Tuning a nanobody against a phage tail assembly chaperone

The target is a phage tail assembly chaperone from Paracoccaceae, or possibly one domain of it: MFNVVTIPKFTRTVKVQVPDGDSHVEQSFKANFQVLSDDKSEGLNWSDIDGIKAFLREAMISADELVDEKNEPVAFSDEIREGLLSLPYVRVALLKTYTLAQVQESVGN

The binder starts as this nanobody, numbered sequentially rather than by an antibody scheme: EVQLVESGGGVVQPGGSLRLSCVASRIIFSLFTMAWYRQTPGNQRDWLATITSDGTTLYADSVKGRFTVSRDNAKNTVYLQMNSLRPEDTALYYCRDLLPNYWGQGTLVTVSS

Here is the predicted structure of the unmutated complex.
């Protein structure tokens, strides 16, 4: 018996290289993803940041372990989602994390 | 939509080297993870190597130490340097974008004496 309505979900740590001076520092958060079917990626313009943001908006349903500049916990909200997706270094990290989870980065299994 | 075009295949003697190239278009290439596969007649495509957007590389055991994947984001190009080639490396070599999932048409490598 296969559940044709269930959308698979998974959680991953997203490691982000955040610009800091002339270098980077690594920060991380937990992203709660859902698996998107092929029709969700069809028709997207992968040369356009808005298309990439649209994909990530659908794929990342929520996030945890977020803090503000005072290291205080921040709850996930639509405002926080759009803020995260507006940052190039966050989009890169999300794309990498989601992609590797899909293809079983177990190159050696 | 997204297009991937491989090149650099050819005929080479055992022990020889080749460098394959794959040029991507209609995609912000620097953001995406790329991979190389190969296929022999009657078999599924075998994964060989992966390179992430930040340049982290992963290899199949069968090619580790002989093949090197690299990328040049300014040229929208991913490379596969193949050294110490063997007859069993004869195959059609494919470039793949893992997300979005697109494949090139392949470039043929023949290793024979």
């Amino acid at each position: 018996m296969f559940n044709v309505v269930t959308i698979p979900k998974f959680t991953r740590t997203v490691k982000v290289q955040v610009p800091d001076g002339d270098s980077h520092v690594e920060q991380s958060f937990k992203a709660n993803f859902q698996v998107l079917s092929d029709d969700k990626s069809e028709g997207l313009n992968w040369s356009d940041i808005d298309g990439i943001k649209a994909f990530l908006r659908e794929a990342m349903i929520s996030a945890d372990e977020l803090v503000d500049e005072k290291n205080e916990p921040v709850a996930f909200s639509d405002e926080i989602r759009e803020g995260l997706l507006s940052l190039p270094y966050v989009r890169v990290a999300l794309l990498k994390t989601y992609t590797l989870a899909q293809v079983q980065e177990s190159v050696g299994n | 939509e997204v297009q991937l075009v491989e090149s650099g295949g050819g005929v080479v003697q055992p022990g020889g080297s080749l460098r394959l190239s794959c040029v991507a278009s209609r995609i912000i290439f620097s953001l995406f993870t790329m991979a190389w596969y190969r296929q022999t007649p009657g078999n599924q495509r075998d994964w060989l190597a992966t390179i992430t957007s930040d340049g982290t590389t992963l290899y199949a055991d069968s090619v580790k130490g002989r093949f090197t994947v690299s990328r040049d984001n300014a040229k929208n190009t991913v490379y596969l340097q193949m050294n110490s080639l063997r007859p069993e490396d004869t195959a059609l070599y494919y470039c793949r974008d893992l997300l979005p999932n697109y494949w090139g048409q392949g470039t043929l490598v023949t290793v024979s004496s």

Every structure and outcome here is a computed prediction, and none has been measured in an experiment.

Does D54T+L98V in the binder help or hurt binding? It is predicted to hurt, so the starting design remains the reference, the best design so far. In CDR2, D54 forms a salt bridge with the target's K96, which neutral threonine replaces with a hydrogen bond. In CDR3, the shorter valine still meets the target's T99 and V103, as L98 does. Losing the charge pair is a plausible cost, though the two substitutions are not tested separately.

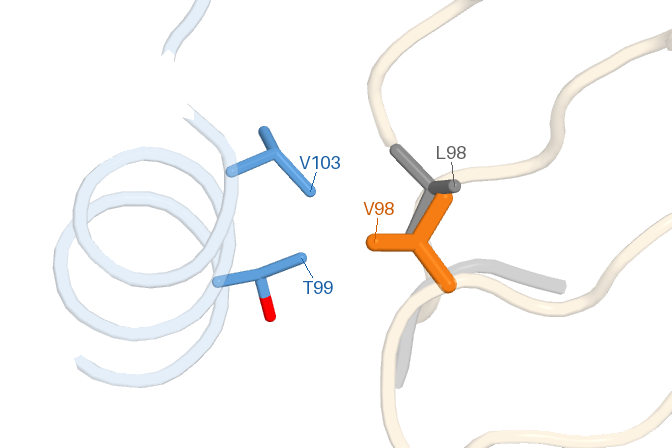
L98V beside the target's T99 and V103, with the old side chain in gray, the new one in orange and target residues in blue. The close-ups each come from a single predicted structure, whose polar contacts are dashed; the text follows the consensus of the predictions, so the two can differ.

How does the T33N variant bind compared with the reference? It is expected to bind far more weakly. T33, in CDR1, only grazes the target's T99, yet with asparagine there the binder can no longer be placed on the target with confidence. So light a contact does not explain so large a loss. Threonine may help hold the loop in shape.

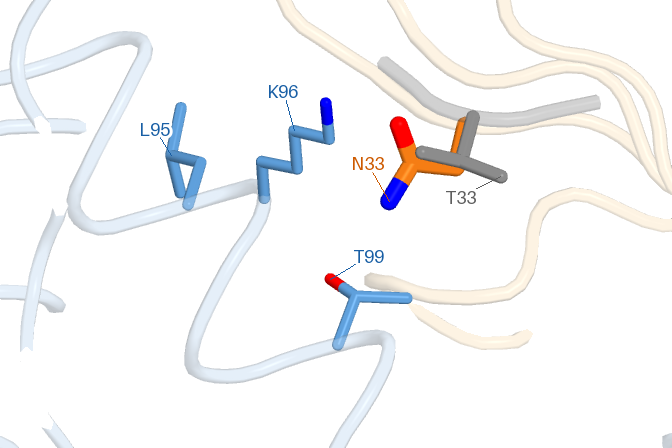
T33N with the target's L95, K96 and T99.

Is S53H good or bad for binding? Good, by prediction, and this variant becomes the reference. The small CDR2 serine hardly reaches the target's V92 and K96, whereas histidine rests against both, and the binder's L31 also gains a contact with V92. The ring probably fills spare room, offering a broad face to the valine and the hydrocarbon stretch of the lysine.

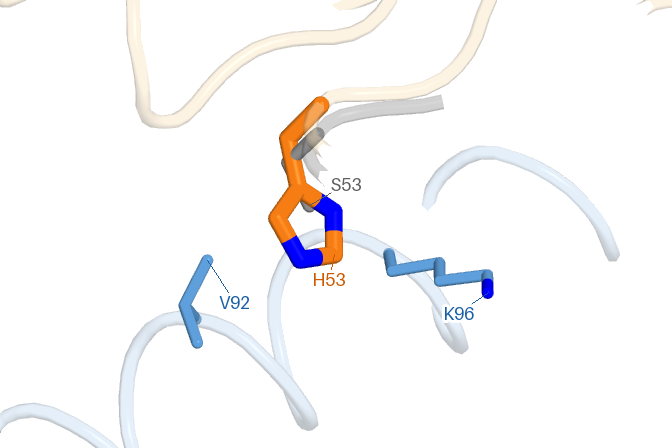
S53H with the target's V92 and K96.

Does I28L+L31M hurt or help? It hurts predicted binding. In CDR1, I28 makes a backbone-to-backbone hydrogen bond with the target's W46 and lies against S47, D48 and I49. Leucine keeps only S47. The binder's V2 and I27 also let go of W46, and its L99 loses the target's T99. Methionine, meanwhile, extends CDR1 position 31 from the target's V92 alone to I49, I52 and L95 as well. The losses around W46 seem to outweigh that gain.

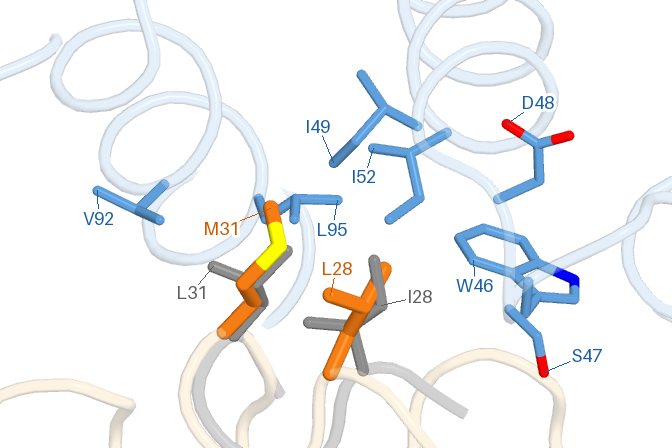
I28L+L31M with the target's W46, S47, D48, I49, I52, V92 and L95.

How does I28L alone compare with the reference? Its modelled binding is far weaker. The backbone hydrogen bond disappears again, leucine merely skims the target's surface from W46 to I52, and the binder's V2 and I27 again lose W46. Leucine is the same size as isoleucine but branches farther from the backbone, so shape appears to matter here. The milder loss in the previous variant suggests that L31M offsets some of the damage.

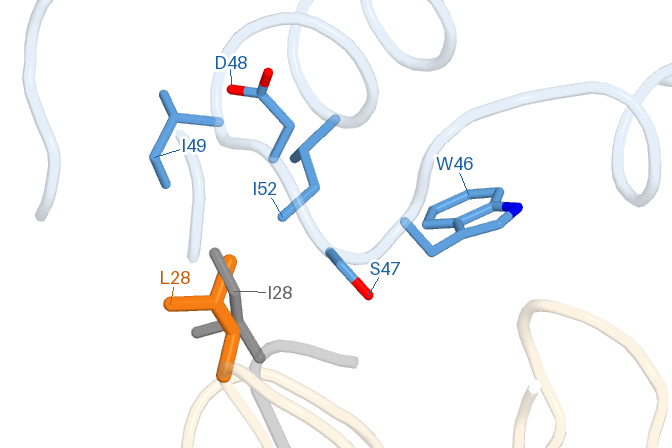
I28L with the target's W46, S47, D48, I49 and I52.

Is I28L+L99I good or bad for binding? Very bad, the prediction says. In CDR3, isoleucine keeps the contacts that L99 makes with the target's W46, F55, Y98 and T99. Position 28 once more gives up its hydrogen bond, and the binder's V2 and I27 come away from W46. I28L could account for the result by itself, and L99I shows no sign of rescuing it.

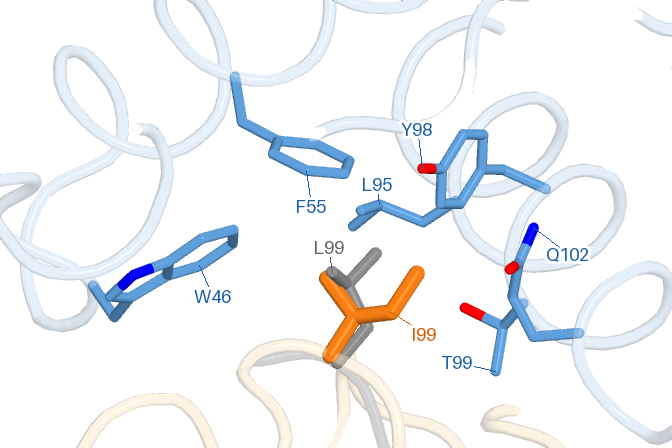
L99I with the target's W46, F55, L95, Y98, T99 and Q102.

Does P100I+N101D in CDR3 help or hurt? It is computed to hurt binding. Isoleucine still touches the target's W46, but it lacks the proline ring that restrains the backbone. N101 hydrogen bonds to the target's D38, and aspartate instead puts one negative charge near another. The binder's T33 and L98 also lose the target's T99. Repulsion, a looser loop or both could be responsible.

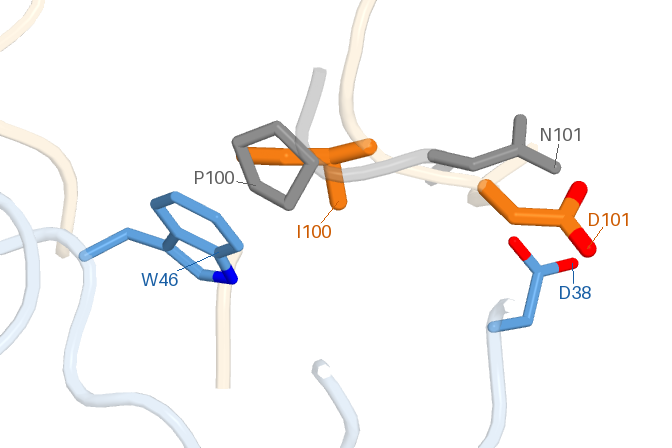
P100I+N101D with the target's D38 and W46.

How does N101T+Y102H bind next to the reference? Much more weakly, according to the prediction. Threonine stays against the target's D38 without the hydrogen bond that asparagine makes. At the end of CDR3, Y102 just brushes the target's E42, and histidine finds no lasting contact. The lost bond may contribute, but these modest changes do not fully explain the drop or show which substitution causes it.

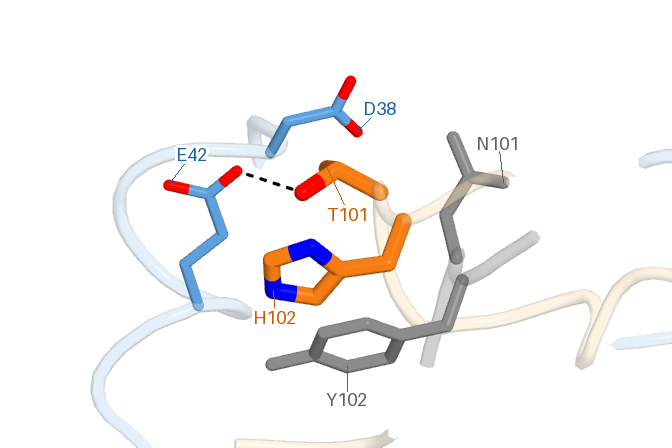
N101T+Y102H with the target's D38 and E42.

Is I27L+N101I good or bad for binding? It is predicted to be very bad. In CDR1, leucine touches the target's W46 as I27 does, while isoleucine at 101 trades the hydrogen bond to the target's D38 for simple contact. A greasy side chain is a poor partner for a carboxylate, though the altered shape at 27 could matter just as much.

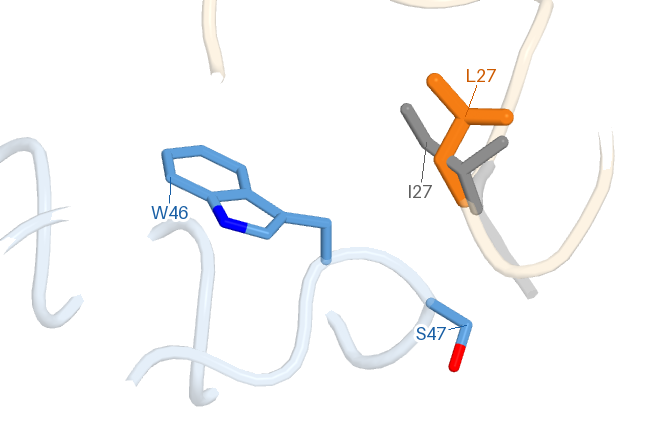
I27L with the target's W46 and S47.

Does F32S hurt or help? It hurts modelled binding. From CDR1, the ring of F32 nestles against the target's W46, I52 and L95. Serine holds none of them steadily, and the binder's V2 loses W46 too. A small polar side chain probably leaves this hydrophobic patch poorly covered, and a new contact between the binder's Y102 and the target's E42 does not make up for it.

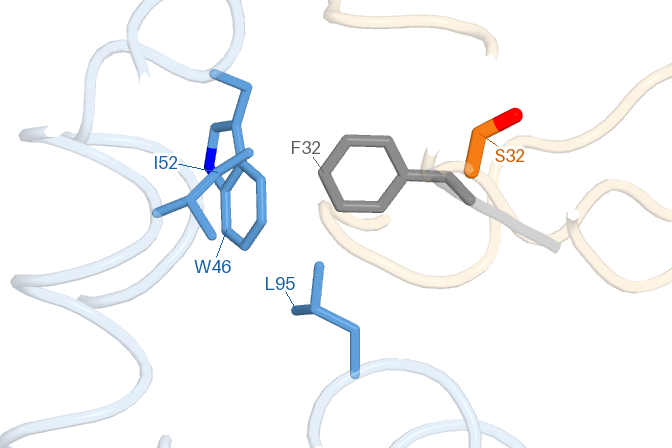
F32S with the target's W46, I52 and L95.

How does the I27A variant bind relative to the reference? It is expected to bind far more weakly. Alanine touches the target's S47 instead of W46, and the effect spreads. The binder's V2 leaves W46, and its I28 loses both the backbone hydrogen bond and its contact with S47. The bulk of I27 seems to keep this whole stretch seated on the target's loop.

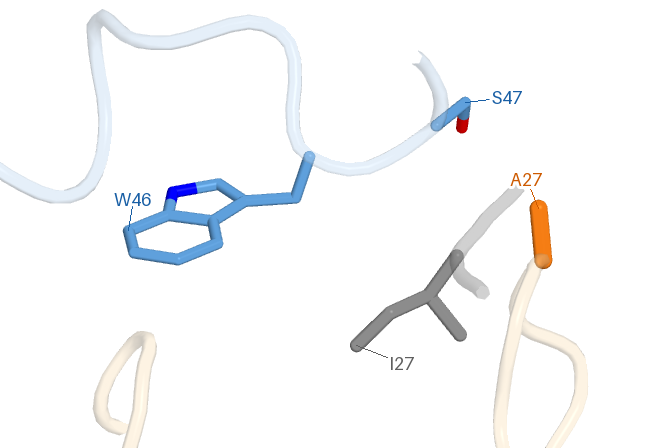
I27A with the target's W46 and S47.

Is P100S good or bad for binding? Bad, as computed. Serine keeps the contact with the target's W46, but the binder's F32 loses the target's L95, and its L99 loses the target's T99. These indirect losses suggest that proline's rigidity helps position other side chains, which would also fit the earlier variant carrying P100I.

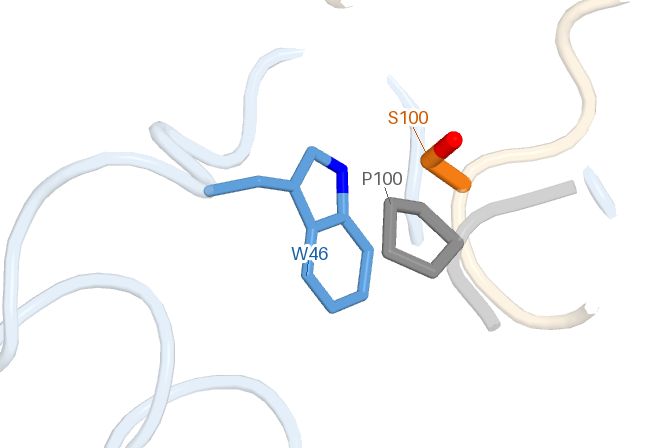
P100S with the target's W46.

Does L31M+R96K help or hurt? It helps predicted binding, and both substitutions join S53H in the reference. Where L31 meets only the target's V92, the longer, more flexible methionine spans I49, I52, V92 and L95, all hydrophobic helix residues. Position 96 in the binder's CDR3 has no stable contact as either arginine or lysine. Methionine is the likelier contributor, given how it softens the effect of I28L, although an indirect role for R96K remains possible.

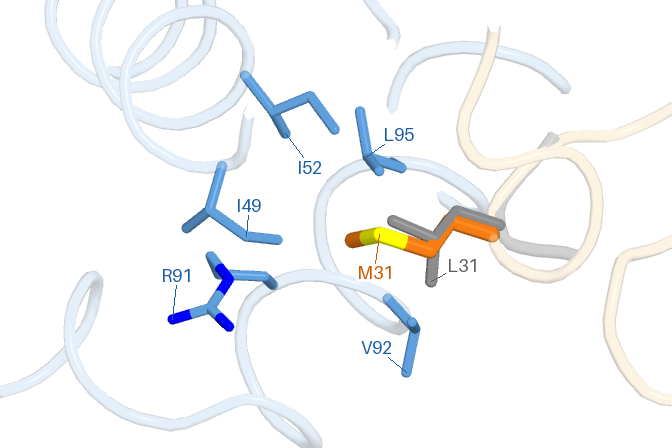
L31M with the target's I49, I52, R91, V92 and L95.

How does L58T+N101G bind compared with this reference? It is predicted to bind more tightly, and both substitutions are carried forward. Neither leucine nor threonine at 58, in CDR2, engages the target consistently. N101 by now only brushes the target's D38, and glycine has no stable contact, so the contacts do not explain the gain. Glycine might ease the turn of CDR3, or threonine might suit an exposed site. Either way, the earlier hydrogen bond to D38 appears dispensable.

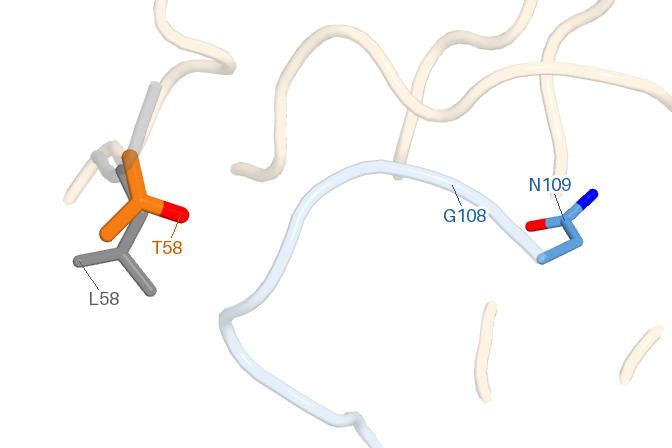
L58T with the target's G108 and N109.

Is I27V+Y102M good or bad for binding? Very bad, by prediction. Valine still meets the target's W46, and methionine grazes the target's E42 much as tyrosine does, so the contacts offer little explanation. Both positions have appeared in other large losses, and either a smaller side chain at 27 or the missing tyrosine at 102 could be the cause.

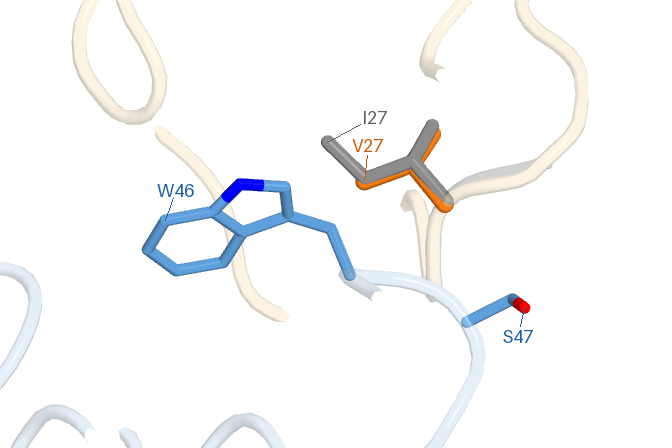
I27V with the target's W46 and S47.

Does F32L+T52N hurt or help? It is predicted to hurt binding badly. In the reference, F32 covers the target's W46, I52 and L95, while T52 in CDR2 leans on the target's K96. With both replaced, no reliable arrangement of the complex emerges, so there are no new contacts to read. Losing the aromatic ring would fit the result for F32S, but T52N may share the blame.

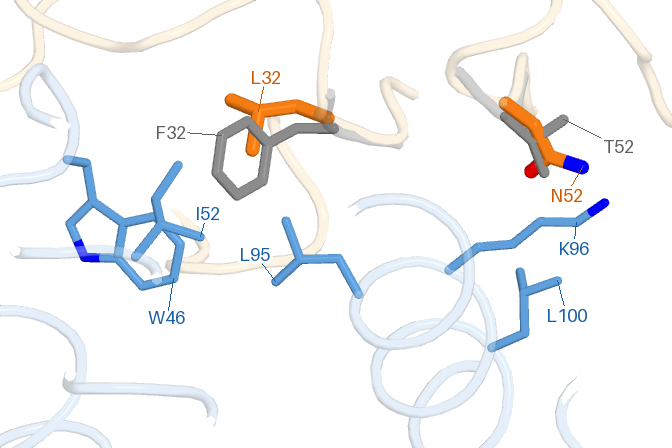
F32L+T52N with the target's W46, I52, L95, K96 and L100.

The best design overall carries L31M+S53H+L58T+R96K+N101G. It is predicted to bind far better than the starting nanobody, and its interface is modelled with confidence.

Its sequence is: EVQLVESGGGVVQPGGSLRLSCVASRIIFSMFTMAWYRQTPGNQRDWLATITHDGTTTYADSVKGRFTVSRDNAKNTVYLQMNSLRPEDTALYYCKDLLPGYWGQGTLVTVSS

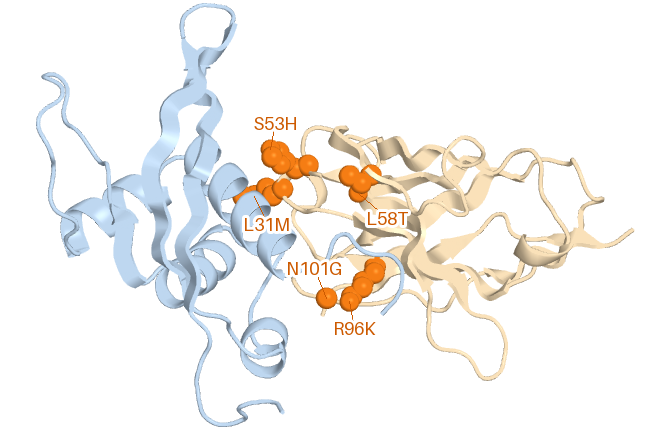
The whole final complex, with the target in pale blue, the binder in pale orange and the side chains that differ from the start as orange spheres.

What does this target want from a binder? The predictions favor a closely fitted hydrophobic collar around the target's W46, built from the binder's V2, I27, F32, L99 and P100 and fastened by the backbone hydrogen bond from I28. They prefer isoleucine at 27 and 28, an aromatic ring at 32 and proline at 100, with L99 reaching on to the target's F55, Y98 and T99.

Along the target's helices, they favor a long, flexible hydrophobic side chain at binder position 31, threonine at 33, and histidine at 53 against the target's V92 and K96. A negative charge at 54 to pair with that lysine is probably worth keeping. The binder's T58, K96 and G101 belong to the best design but make no stable contacts, and their individual value is unknown.

The predictions argue against shrinking or reshaping the side chains around the target's W46, even by a step as small as isoleucine to leucine, and against asparagine at binder position 33. More tentatively, since the evidence comes from paired substitutions, they also discourage replacing the binder's Y102 or placing an acidic or greasy side chain beside the target's D38.